User: How does a nanobody grip a surface where hydrophobic side chains sit among charged ones, and a helix ends in a loop with exposed backbone? This site is on the CggR N-terminal DNA binding domain-containing protein.

Target sequence: MFSSLEEEIELIKRHVTILRLVKELQPVGIIKLSDISGLPQHKVRYSLRILEKKGIIKPSSSGAVITEKAEELLSNLERDIRRIKRELDECLE

Starting nanobody: QLQLVESGGGLVQAGGSMRLSCAASRNIEFAPVGWHRQAPGKQRELVAKINPEKTDYADSVKGRFTISRDNTKNTVYLQMNSLKVEDTAVYYCAAYDVRLDITYWGQGTQVTVSS

Folding the sequences together gives this model.
Amino acid sequence: MFSSLEEEIELIKRHVTILRLVKELQPVGIIKLSDISGLPQHKVRYSLRILEKKGIIKPSSSGAVITEKAEELLSNLERDIRRIKRELDECLE
Amino acid sequence: QLQLVESGGGLVQAGGSMRLSCAASRNIEFAPVGWHRQAPGKQRELVAKINPEKTDYADSVKGRFTISRDNTKNTVYLQMNSLKVEDTAVYYCAAYDVRLDITYWGQGTQVTVSS
């Protein structure tokens, strides 16, 4: 139960790291994202694919850029994480 | 502009431990940061590097040194254990400003390991 949740959390953390880097560096490609993050290129590529599929980033002629959905996600990120933490804490009650 | 201030250096006996700090004047959460060292008469060499998702070490310090980051304090640390006389050097931190594509360097802190 918890091991698969921990794996999903690690994926979410990676995607958020990549998203924040795209916001900072846009337009940006896989090679620079890999260099700056320290992630291997295949993990960067996977994160970009997931973020693109969800409409959070989009391609451009010079690399990935964020969308309005990315801004919405990032602006709500702290609140959404805190809500999930509260829901998990309810298991202790 | 990004200012980096190293601290924590000094004199230590071989086998001892020391922690260096690199305080940044602003947020370095996404910045690749490296610790370098330069012994007298030698070229400056990379000792340890921290990226958001990875740490790397020179072979000569692997297993003895640990680089870490505290983003709430805009500070990067180098924990140095099992120090050897050959670790004697001036230690510099360098941070890559991803927005400006510029590497900033601190002024250095002396580490002296006596036998």

Reply: It has to cover the nonpolar patches while accommodating the polar groups beside them. At the start, CDR1 meets target R20, L21 and I36, CDR2 lies along T17 and D35 to L39, and CDR3 reaches E24, L25 and I36. Numbering is sequential along each chain, with no antibody scheme. All structures and binding effects here are computed, not measured. Each variant is compared with its parent, the best design so far.

User: Where does the E53M variant land relative to the parent?

Reply: Far above it in the predictions, so it becomes the parent. In CDR2, methionine gives up glutamate's hydrogen bond to target T17 but still touches T17, S37 and L39, keeps the backbone hydrogen bond with S37, and adds contact with R14. A flexible nonpolar chain probably suits L39 and the hydrocarbon stem of R14.

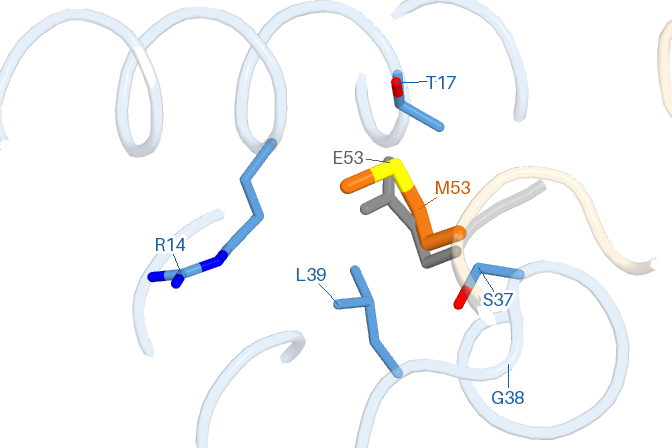
E53M is shown with the old side chain gray, the new one orange, and target R14, T17, S37 and L39 blue. These views use one predicted model apiece and draw its polar contacts as dashes; the discussion ignores those that don't recur across predictions.

User: Characterise the effect of P52Y on binding.

Reply: Very unfavourable: predicted binding suffers greatly. The CDR2 proline rests against target S37, whereas the tyrosine variant cannot be placed reliably. Added bulk or lost loop rigidity could be responsible.

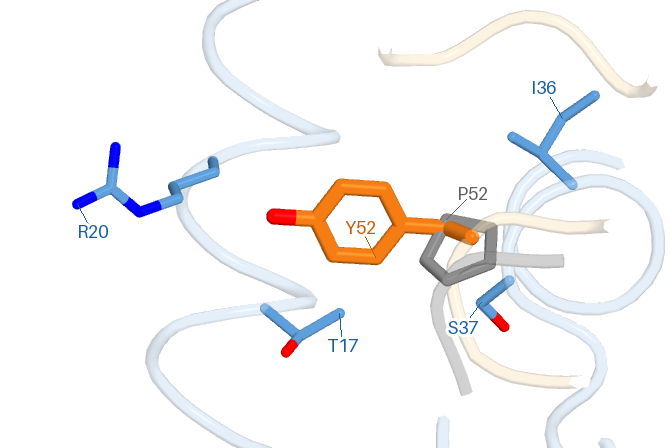
P52Y is shown with target T17, R20, I36 and S37.

User: Would you expect P52S to help the binder engage?

Reply: No, it should hinder engagement severely. Serine still touches target S37 and adds a backbone hydrogen bond with it. Since a small residue also fares badly, proline's restraint on the backbone may be what matters.

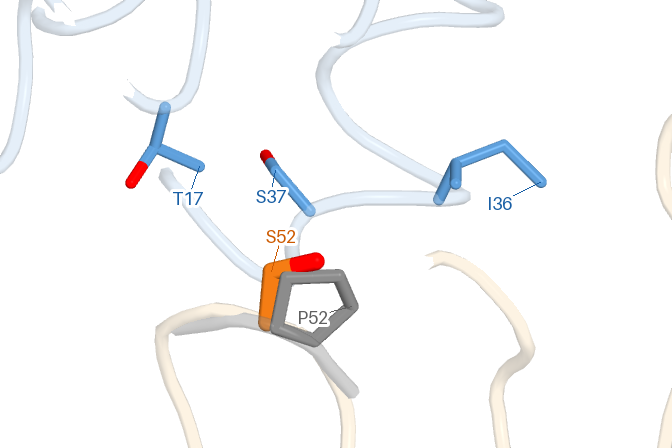
P52S is shown with target T17, I36 and S37.

User: Where does M53S land?

Reply: Far below the parent, by prediction. Serine retains the backbone bond with target S37 and contact with L39, but loses methionine's packing against R14, T17 and S37. It seems too short to cover this patch.

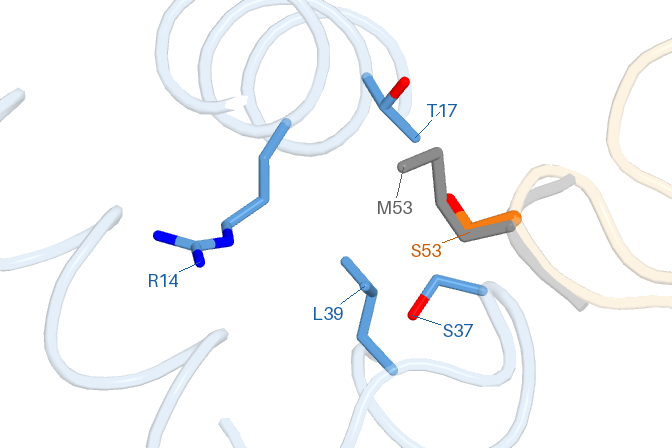
M53S is shown with target R14, T17, S37 and L39.

User: What is the effect of M53T?

Reply: Predicted binding suffers badly. Where methionine spans target R14, T17, S37 and L39, threonine yields no dependable bound arrangement. Its short, branched side chain probably cannot reproduce that reach.

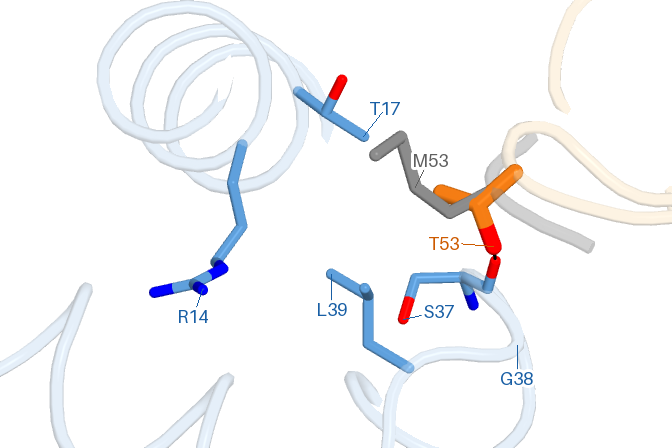
M53T is shown with target R14, T17, S37 and L39.

User: Should N51G help?

Reply: No, it should be a major hindrance. This CDR2 asparagine hydrogen-bonds to the backbone of target D35 and I36 and lies against G38. With glycine, the binder's placement becomes uncertain, perhaps because removing the side chain leaves a gap and loosens the loop.

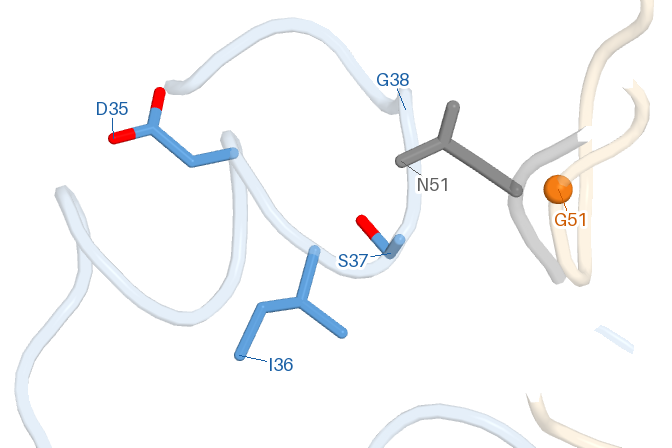
N51G is shown with target D35, I36, S37 and G38.

User: How does F30H compare with the parent?

Reply: It is predicted to fall below it. In CDR1, either ring sits against target R20 and L21, so the contacts alone do not explain the drop. The more polar histidine may be a poorer partner for leucine and arginine's stem.

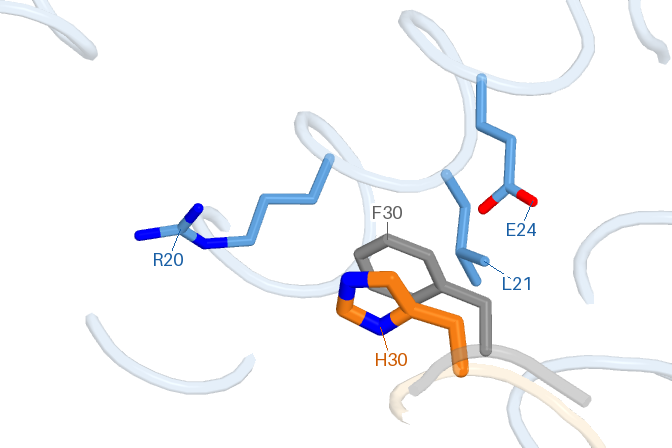
F30H is shown with target R20, L21 and E24.

User: Characterise the effect of Y96D.

Reply: Neutral: predicted binding is about the same, and the parent keeps Y96. This CDR3 tyrosine leans on target I36, while aspartate makes no lasting contact. Elsewhere, the backbone of binder V98 gains a hydrogen bond to target K32, and binder R99 gains one to the backbone of target E24. These may offset the loss.

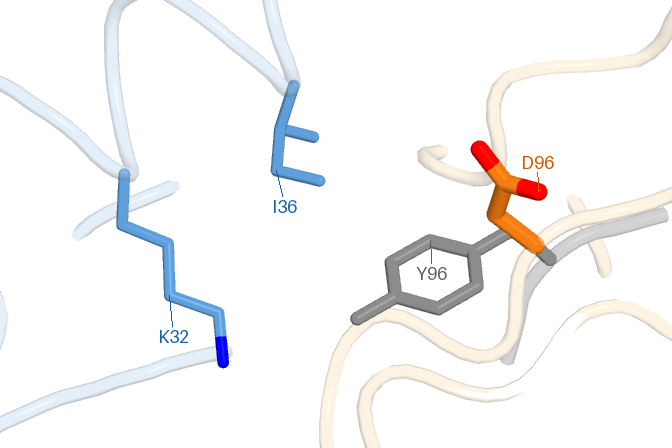
Y96D is shown with target K32 and I36.

User: Would you expect N51D to help?

Reply: No, it should hinder engagement greatly. Asparagine's bonds to target D35 and I36 give way to a complex too uncertain to interpret. Aspartate is similar in size, but plausibly puts a negative charge against backbone carbonyls at the helix end.

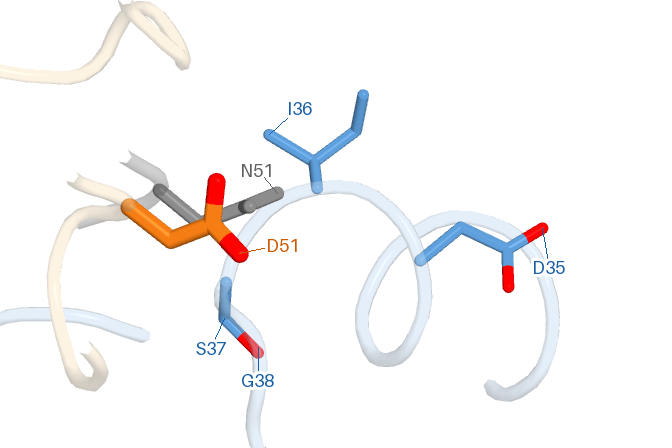
N51D is shown with target D35, I36, S37 and G38.

User: Where does F30L land?

Reply: Above the parent in predicted binding, so it is carried forward with E53M. Leucine touches target R20 and L21, just as phenylalanine does. Taken with histidine, this suggests the patch prefers a nonpolar side chain and fits an aliphatic one better than a ring.

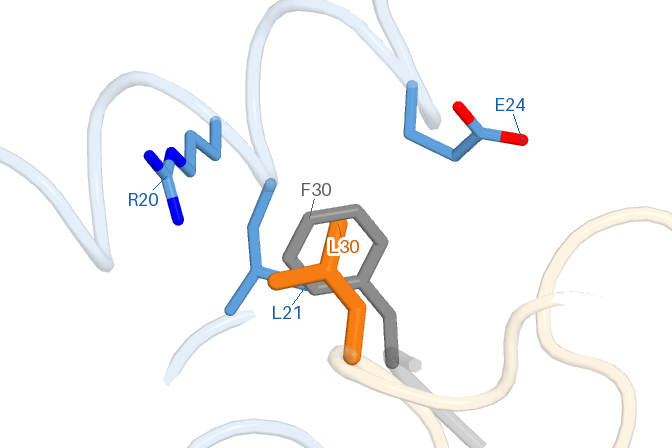
F30L is shown with target R20, L21 and E24.

User: How does N51L affect binding?

Reply: Modelled binding is essentially unaltered, so N51 stays. Leucine loses the hydrogen bonds to target D35 and I36 but still nestles against S37 and G38. Alongside the glycine and aspartate variants of the earlier parent, this suggests that filling the space without a charge matters more than those bonds.

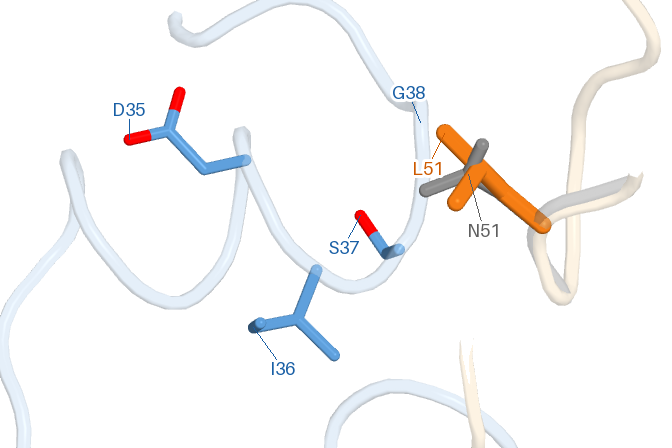
N51L is shown with target D35, I36, S37 and G38.

User: Should P52L help engagement?

Reply: No, it is expected to hurt badly. Leucine trades proline's packing against target S37 for T17 and L21, plus a backbone bond with S37. Binder L30 also reaches target E24, while binder N51 loses its bond to target I36. The new contacts apparently cannot make up for the loop shape that proline supports.

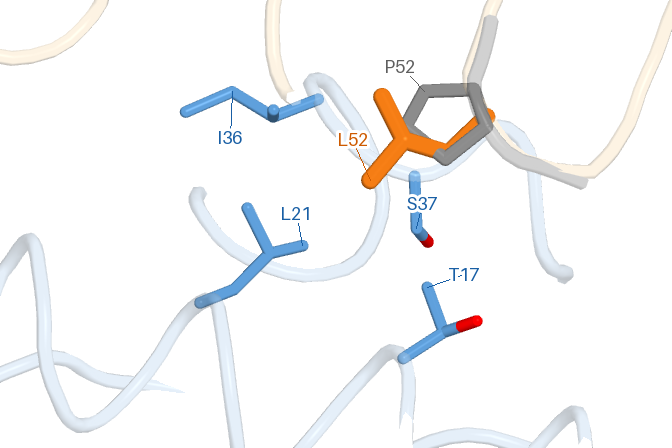
P52L is shown with target T17, L21, I36 and S37.

User: Where does M53W stand against the parent?

Reply: Far below it, as modelled. Tryptophan keeps methionine's contacts with target R14, T17, S37 and L39, extends to E10 and K13, and hydrogen-bonds to T17. Those gains do not explain the result, though a bulky, rigid ring may fit less comfortably than a flexible chain.

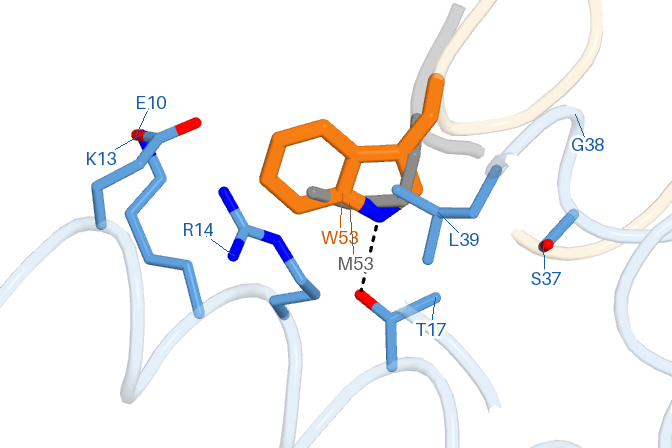
M53W is shown with target E10, K13, R14, T17 and L39.

User: Characterise P52Y now that the parent carries L30.

Reply: Again very unfavourable for predicted binding. Proline's contact with target S37 gives way to no trustworthy placement, so the preference for proline holds with either residue at binder position 30.

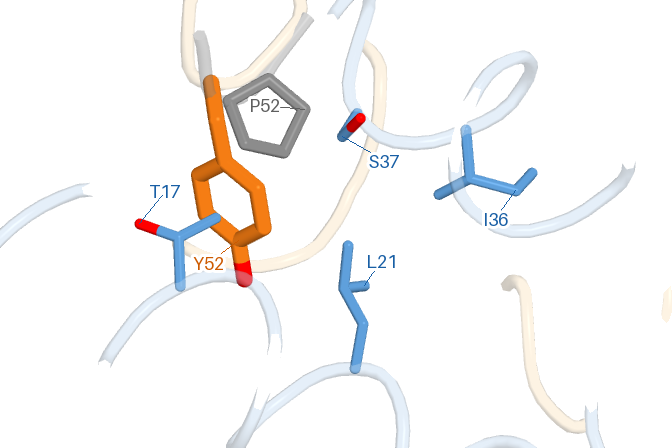
P52Y is shown with target T17, L21, I36 and S37.

User: Would you expect K54Y to help?

Reply: No, it should hinder engagement strongly. Both side chains at this CDR2 position touch target G38, so the contacts leave the drop unexplained. Lysine's flexibility or charge might matter.

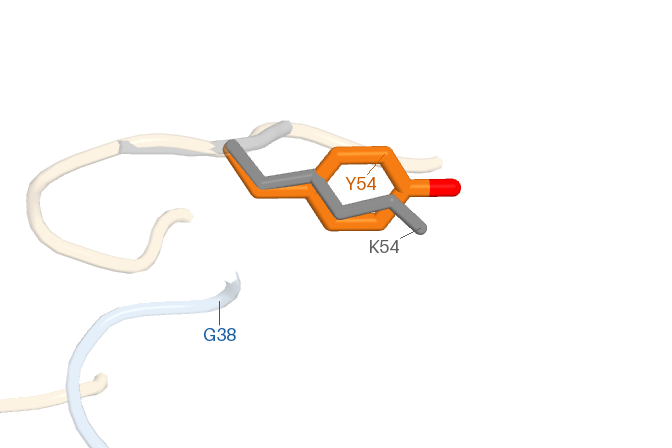
K54Y is shown with target G38.

User: Where does V98G land?

Reply: Above the parent in the predictions, and the substitution is kept. CDR3 loses valine's contacts with target L25 and I36, while the glycine backbone hydrogen-bonds to K32. Glycine may let the loop settle more comfortably. A similar bond appears in the neutral Y96D variant, so the bond alone does not guarantee a gain.

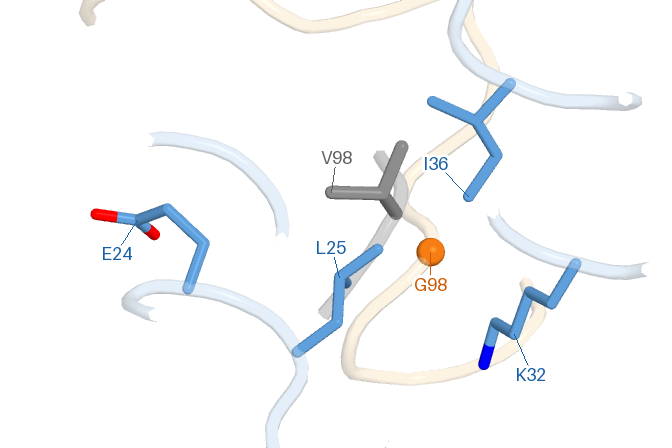
V98G is shown with target E24, L25, K32 and I36.

User: Which design is best overall, and what does this target want?

Reply: E53M/F30L/V98G, which has a confidently modelled interface and is predicted to bind far better than the start.

Its sequence: QLQLVESGGGLVQAGGSMRLSCAASRNIELAPVGWHRQAPGKQRELVAKINPMKTDYADSVKGRFTISRDNTKNTVYLQMNSLKVEDTAVYYCAAYDGRLDITYWGQGTQVTVSS

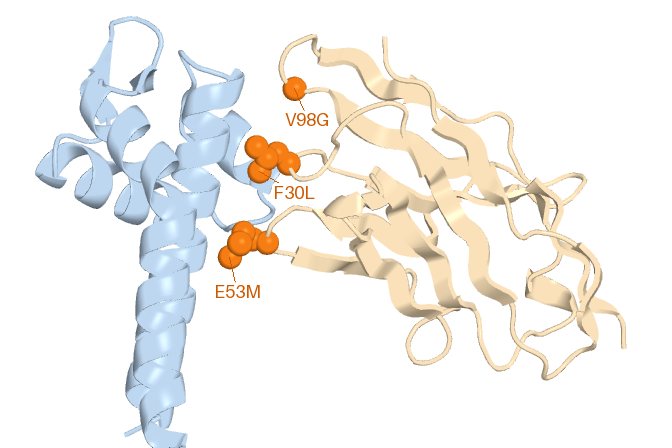
The whole complex is shown with the target pale blue, the binder pale orange, and E53M/F30L/V98G as orange spheres.

The predictions favour a CDR2 fitted around the target's helix end and adjoining loop. That means an uncharged, medium-sized residue at binder position 51, proline at 52, lysine rather than tyrosine at 54, and a long, flexible, nonpolar methionine at 53 across target R14, T17 and L39.

They also favour leucine at binder position 30, against target R20 and L21, and glycine at 98, near target K32. Binder P32 and Y96 touch target I36, though Y96 appears replaceable. Binder E29 and R99 form salt bridges with target R20 and E24 respectively, but no variant tests their worth.

The predictions argue against replacing binder P52, against glycine or negative charge at 51, against short, acidic or very bulky residues at 53, and against histidine at 30. On this surface, fit appears to matter more than added contacts.